Designing a minibinder against oxidized purine nucleoside triphosphate hydrolase

The target is oxidized purine nucleoside triphosphate hydrolase from Negativicoccus succinicivorans.

Target sequence: MKPTTLVFVRRDDGAVLLGKKRRGFGVDKWNGFGGKVRSGESLRQAAVRELQEEAGLIAQPEHLVLTGHLQFRFEDHPELNHPATIYIADLYEGLPKPTEEMEPKWFYPNAVPYEEMWSGDHLWLPQLLAGHAIKGMILFAEDQEEIIAFELREVERESLRDDMG

Starting binder sequence: MSLDEELERRLREYPALLERIRRILRVYADFEAQLERIEFRPDTVTVTLRLRRRDGSPIRVVVVRFRNGFITMSGERI

Folding the sequences together gives this model.
């Protein structure tokens, strides 16, 4: 499985930055910013690179807050299976900018558009926005909408690691 | 009594757990939800829900556990 990263940017008033994907896998859904780790990159290097490419924001790898490990799995589509390492970015520079990949927008937690996100995000994103560290998996049906099974655990943040072999 | 009213009555001392369950019910808004069981133990509260669509589709079981300030939850189509 190819490792991926996902970053949720937090503003000091509590809003979260999401991007509406303009093309590719998950088009027209709101999400955090991220993608596959390139050869020679650490997870944190990939996360800050994707944040800059997709939203124009500049963050330092060491300032990202590691907050989750999720396994996304897809029935009958194992090529789509991927682990995601999830970060919160609350220290960054710049203003969000539209890019070829994403249309960024701030949402307060009570206004997050879960109906326009991957169907399982209601199960875990609220926990992350409330400051919890999360570990688990979600298994999507072949239609990529129905959730066949999930397991999600709040964990001690110190138990998370972002070294990948 | 509605399911939400029963959950609020039974879980009023556990607001984080109640809010988590309400969010799960939103994910499964197209399902009819039934409270199967709430187990209260000294350090743990476990809620089990059964979810079904009106058309007789497979039932889902969702388990939400609150223990030592942490929430664990799982769900499975059966």
């Amino acid at each position: 499985m190819k490792p991926t990263t996902l970053v949720f940017v937090r503003r000091d008033d509590g809003a979260v930055l999401l991007g509406k994907k303009r093309r590719g896998f998950g088009v027209d859904k709101w999400n955090g910013f991220g993608g596959k780790v390139r050869s020679g990159e650490s997870l944190r290097q990939a996360a800050v690179r994707e944040l800059q490419e997709e939203a124009g924001l500049i963050a330092q790898p060491e300032h990202l807050v590691l907050t989750g490990h999720l396994q996304f799995r897809f029935e009958d589509h194992p090529e789509l299976n991927h682990p995601a390492t999830i970060y919160i970015a609350d220290l960054y520079e710049g203003l969000p900018k539209p890019t070829e990949e994403m249309e960024p927008k701030w949402f307060y937690p009570n206004a997050v558009p879960y109906e326009e996100m991957w169907s399982g995000d209601h199960l875990w994103l609220p926990q992350l926005l409330a400051g919890h560290a999360i570990k688990g998996m979600i298994l999507f049906a072949e239609d990529q909408e129905e959730i066949i099974a999930f397991e999600l655990r709040e964990v001690e943040r110190e138990s998370l690691r972002d070294d990948m072999g | 009594m509605s399911l939400d009213e029963e959950l609020e009555r039974r879980l009023r001392e556990y607001p984080a757990l109640l809010e988590r369950i309400r969010r799960i019910l939103r994910v499964y808004a197209d399902f009819e939800a039934q409270l199967e069981r709430i187990e209260f133990r000294p350090d743990t509260v476990t809620v089990t829900l059964r979810l079904r669509r009106r058309d007789g589709s497979p039932i889902r079981v969702v388990v939400v556990r609150f223990r030592n300030g942490f929430i664990t939850m799982s769900g499975e189509r059966i």

All structures and outcomes here are a model's predictions, plausible but untested by experiment.

The starting design is the current lead, and the first variant applies S74L/R77M to its fourth strand. S74 rests against target E151, while R77 forms a salt bridge with target E146 and both packs against and pairs backbones with target I148. Computed binding goes down sharply, and the binder cannot be placed reliably. Losing a charge beside acidic target residues may be responsible, but this pair does not separate the swaps.

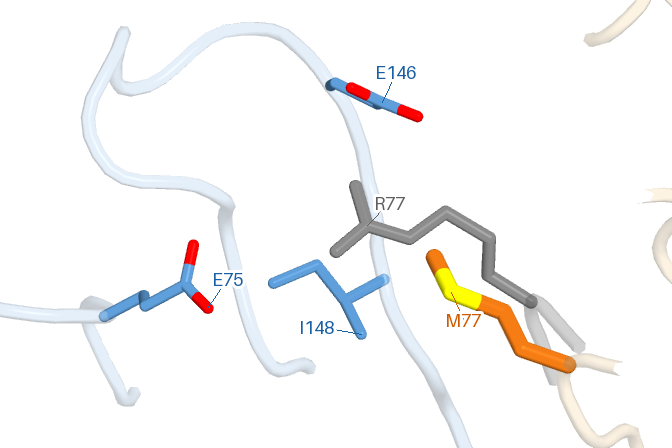
R77M near target E75, E146 and I148, overlaid on the earlier pose, with the old side chain gray, the new one orange and target residues blue. Throughout, dashed lines are the polar contacts of just the one model drawn; the text goes by what most predictions agree on, which may be fewer bonds.

F70N/G75W alters the same strand, where F70 lies across target E154, V155 and E156, and G75 shares a backbone hydrogen bond with target F150. This is a much poorer predicted binder, with no dependable pose. Tryptophan may crowd the paired strands, though asparagine could also contribute.

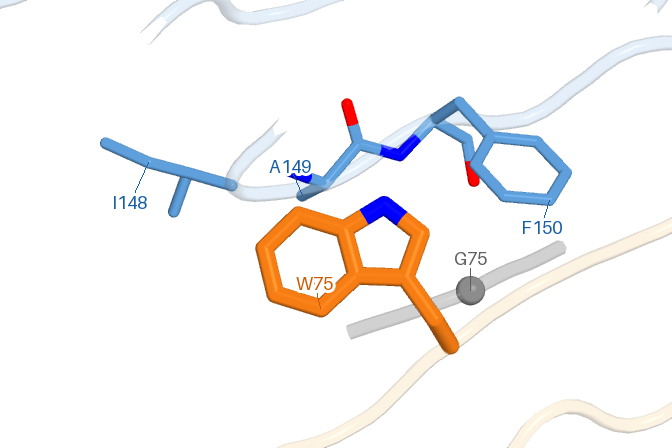
G75W beside target I148, A149 and F150, overlaid on the earlier pose.

Y28I replaces a binder loop tyrosine that leans on target F150. Computed binding goes down. The isoleucine touches target H122 instead. Binder V62 picks up target F150, among other gains, but binder V27 loses its packing against target L123, as does binder M73 against target L152. A short, branched side chain probably cannot match the aromatic ring's reach.

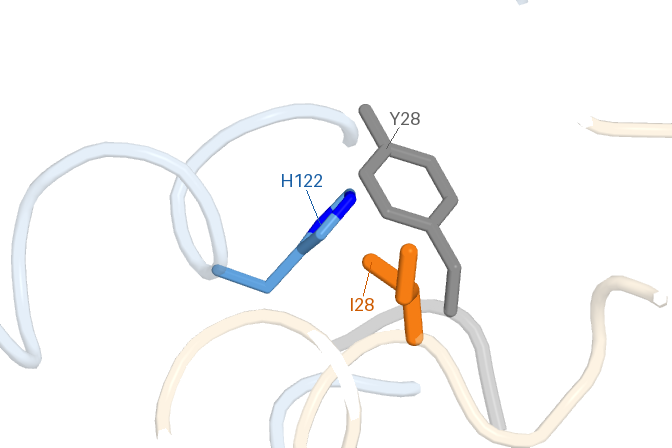
Y28I with target H122, the old binder overlaid on the new pose.

In F70Y/E76I, the binder ring covering target E154 to E156 gains a hydroxyl, and E76, which only grazes target I148 and A149, turns hydrophobic. The result is a far poorer predicted binder. Its placement is uncertain, leaving no contacts to explain which swap hurts.

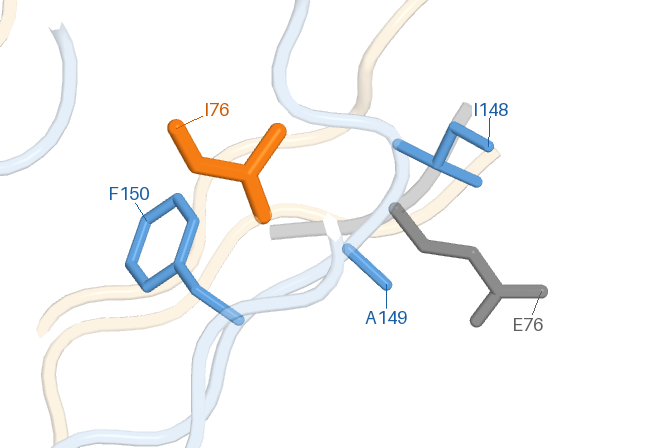
E76I near target I148, A149 and F150, overlaid on the earlier pose.

Y28M/R60V replaces the ring against target F150 along with a third-strand arginine that salt-bridges to target E146 and hydrogen-bonds to the backbone of target I147. Computed binding drops steeply, and no clear pose emerges. Valine cannot supply the arginine's polar contacts, which may compound the loss of the ring.

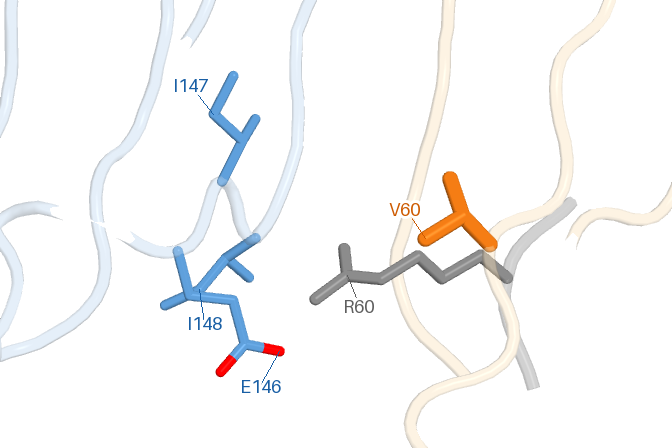
R60V with target E146, I147 and I148.

R77M alone changes the binder arginine that meets target E146 and I148. It makes a much poorer predicted binder, without a reliable pose, so this swap is damaging even without S74L. Methionine retains a long side chain and a backbone capable of pairing, which points to the missing positive charge.

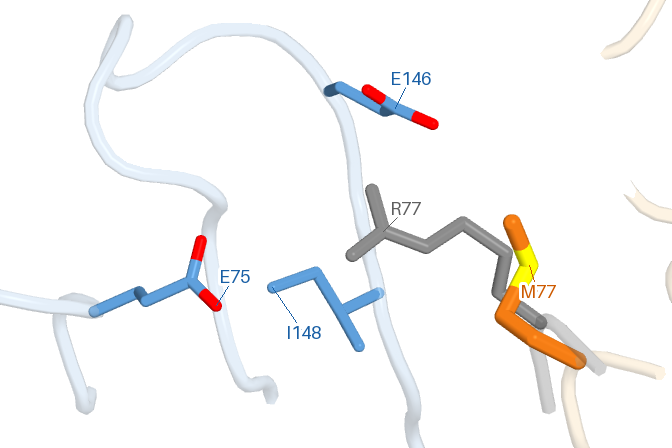
R77M beside target E75, E146 and I148, overlaid on the earlier pose.

Y28V/I71D swaps the tyrosine on target F150 and a fourth-strand isoleucine that meets target E154 through packing and backbone hydrogen bonds. Computed binding falls a long way, and the binder has no settled position. Aspartate suits strands poorly and may repel target E154, although removing the tyrosine could also account for the loss.

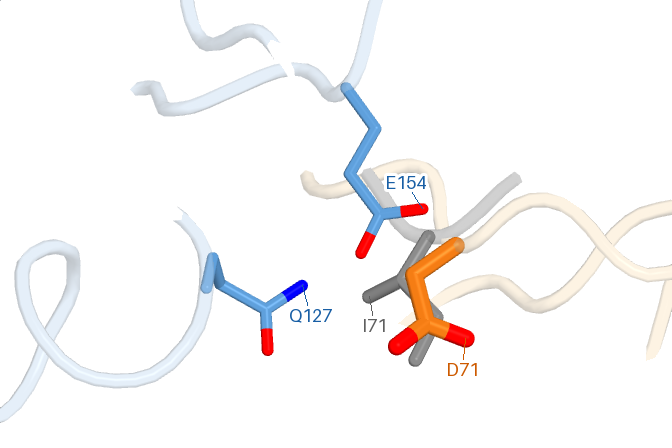
I71D near target Q127 and E154, overlaid on the earlier pose.

In I24V/P58S, the second-helix isoleucine only brushes target L123, and the third-strand proline has no consistent target contact. This variant is a better predicted binder and becomes the current lead. V24 still brushes target L123, and S58 just reaches target E146, so the contacts explain little. Replacing proline may relax the strand, or valine may fit the helix's surroundings better, but neither swap is tested alone.

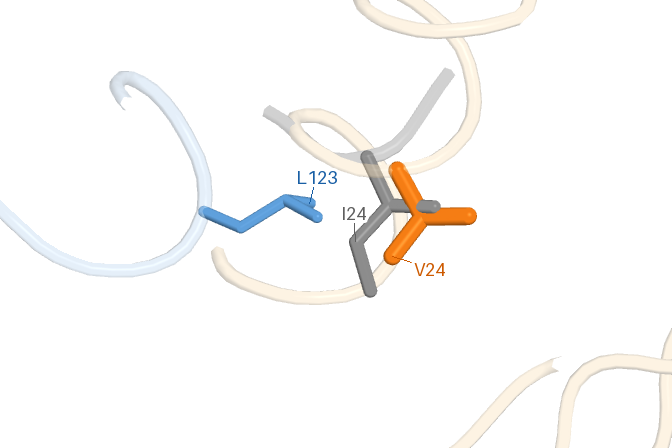
I24V with target L123.

S58N/R77G changes the serine near target E146 and the arginine paired with target I148, whose salt bridge in the current lead goes to target E75. Computed binding goes down heavily, with no trustworthy pose. As with R77M, lost charge is a likely cause, though glycine's flexibility or S58N may add to it.

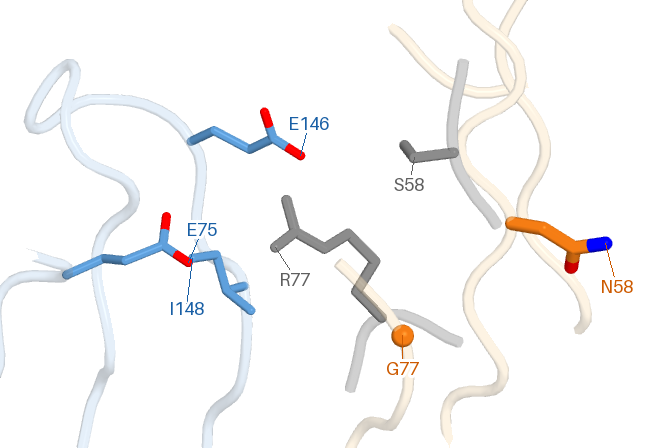
R77G and S58N near target E75, E146 and I148, overlaid on the earlier pose.

F70L puts leucine in place of the binder ring spanning target E154 to E156. Computed binding goes up, and the swap joins I24V/P58S in the current lead. L70 packs only against target E154. Binder R23 gains packing with target Q127 and binder V61 with target F150, while other contacts lapse, including the salt bridge from binder R60 to target E146. A smaller hydrophobic side chain may let the interface settle differently.

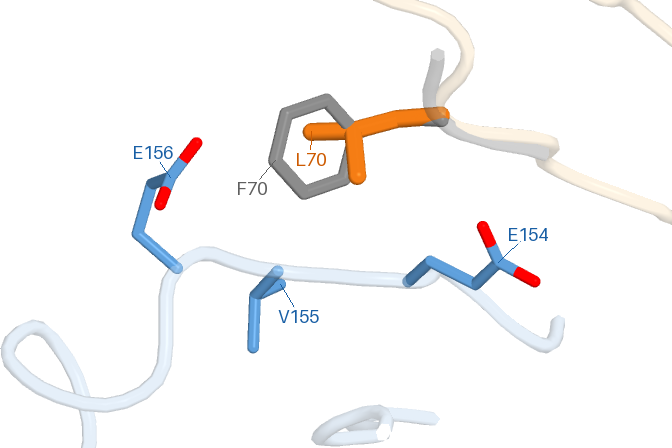
F70L with target E154, V155 and E156.

Y28M/E76L replaces the tyrosine, which now hydrogen-bonds to the backbone of target I147 as well as touching target F150, and the glutamate skimming target I148 and A149. This is a far poorer predicted binder, and the pose shifts. M28 meets target R73, M137 and L139, while L76 touches target L139 and A149 and makes a backbone hydrogen bond to target E151. Binder R23 leaves target H122 and Q127, suggesting that the new hydrophobic contacts come at the expense of the helix's seating.

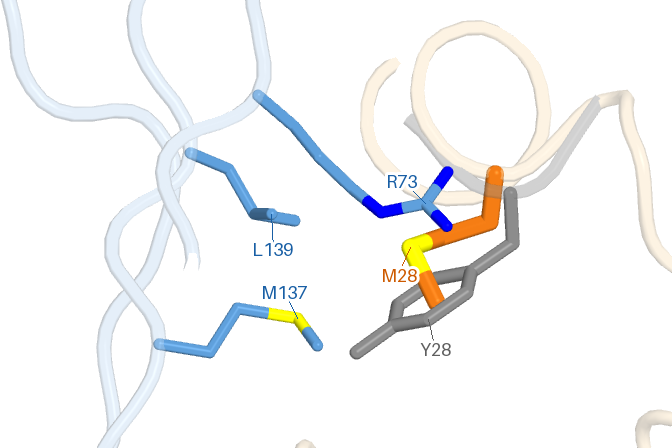
Y28M with target R73, M137 and L139, the old binder overlaid on the new pose.

M73G removes the side chain of a fourth-strand residue that presses against target L123 and pairs backbones with target L152. Computed binding goes down greatly, and the binder's position becomes uncertain. The cause could be lost packing, or a backbone made too flexible to hold its pairing.

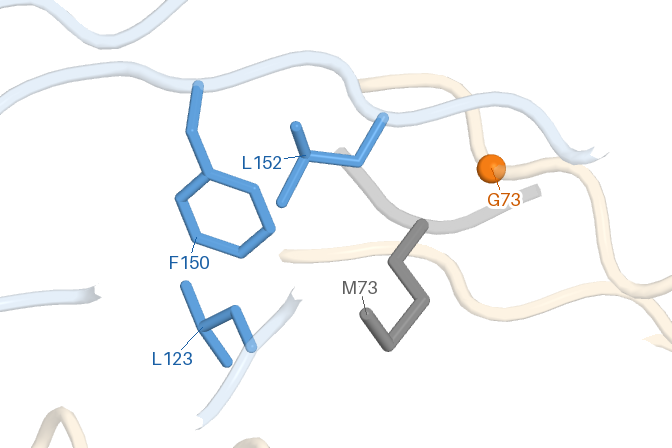
M73G near target L123, F150 and L152, overlaid on the earlier pose.

G75N/E76P changes the glycine paired with target F150 and its neighbor, lightly in contact with target I148 and A149. A much poorer predicted binder results, with no convincing placement. Proline lacks an amide hydrogen and probably distorts the strand, while asparagine may not fit where glycine sits.

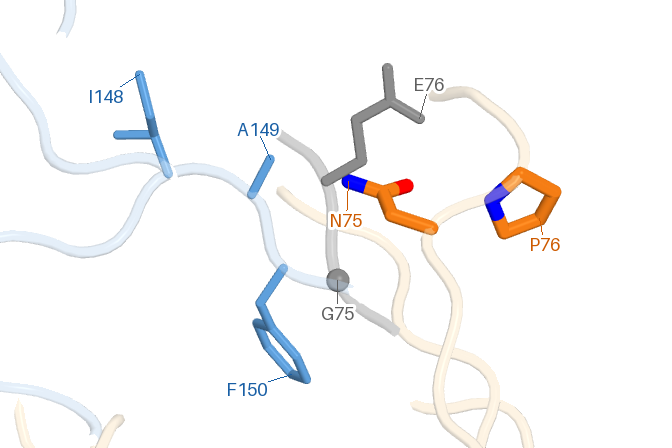
G75N and E76P beside target I148, A149 and F150, overlaid on the earlier pose.

F31P/T72I alters a binder loop residue that grazes target E146 and a fourth-strand threonine lying against target R153. Computed binding falls sharply. I72 touches target E151 and R153, and P31 makes no lasting contact. Binder Y28 loses target I147 and F150, and binder V27 loses target L123. Proline may reshape the nearby loop, though T72I cannot be ruled out.

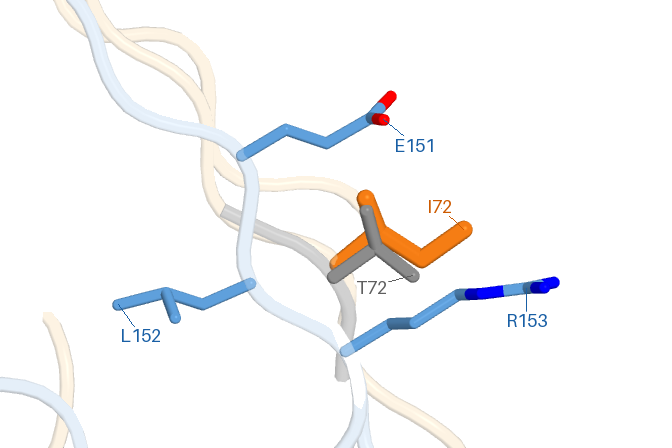
T72I with target E151, L152 and R153.

R23N/M73A shortens two binder side chains. In the second helix, R23 contacts target H122, P126 and Q127, hydrogen-bonding to Q127, while M73 touches target L123 and pairs with target L152. The variant is a better predicted binder and becomes the current lead. N23 stays against target H122 and P126, and A73 keeps the backbone bond. Binder R20 trades a salt bridge with target E154 for a hydrogen bond to the backbone of target L123. Smaller residues may let the helix sit closer, but neither swap can be credited alone. Alanine's tolerance here suggests that M73G suffers more from flexibility than from lost bulk.

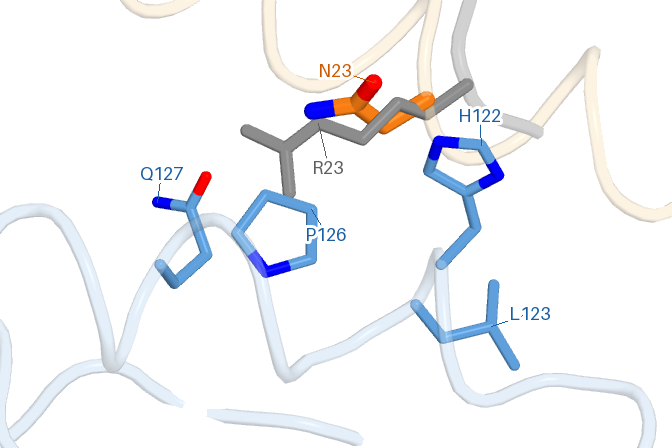
R23N with target H122, L123, P126 and Q127.

The best design overall carries R23N/I24V/P58S/F70L/M73A and is a far better predicted binder than the start, with a confidently modelled interface.

Final binder sequence: MSLDEELERRLREYPALLERIRNVLRVYADFEAQLERIEFRPDTVTVTLRLRRRDGSSIRVVVVRFRNGLITASGERI

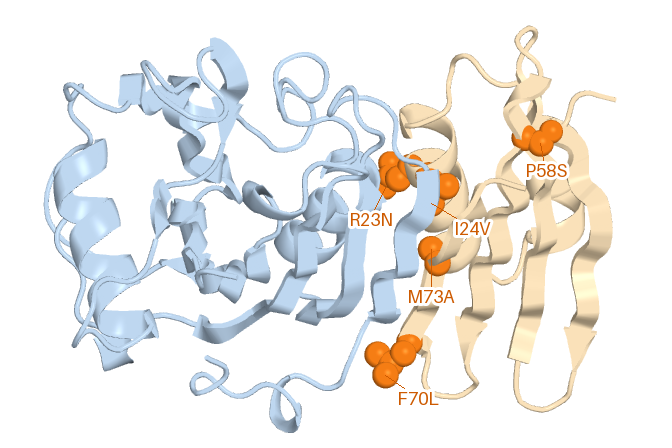
The final complex, with the target pale blue, the binder pale orange and side chains that differ from the start as orange spheres.

The predictions favor a binder strand whose positions 71, 73, 75 and 77 pair backbones with target E154, L152, F150 and I148. They support isoleucine at 71, alanine at 73 (alongside N23), glycine at 75 and a positive arginine at 77 within reach of target E75 or E146, with leucine preferred over phenylalanine at 70. Alongside, the binder's helix covers target H122, L123, P126 and Q127 using R20, R26 and the compact N23, V24 and V27, while the aromatic Y28 reaches target I147 and F150.

Single swaps argue against removing the charge at binder position 77, losing the ring at 28 or placing glycine at 73. Paired swaps warn, less conclusively, against proline at 31 or 76, an acid at 71 and larger residues at 75.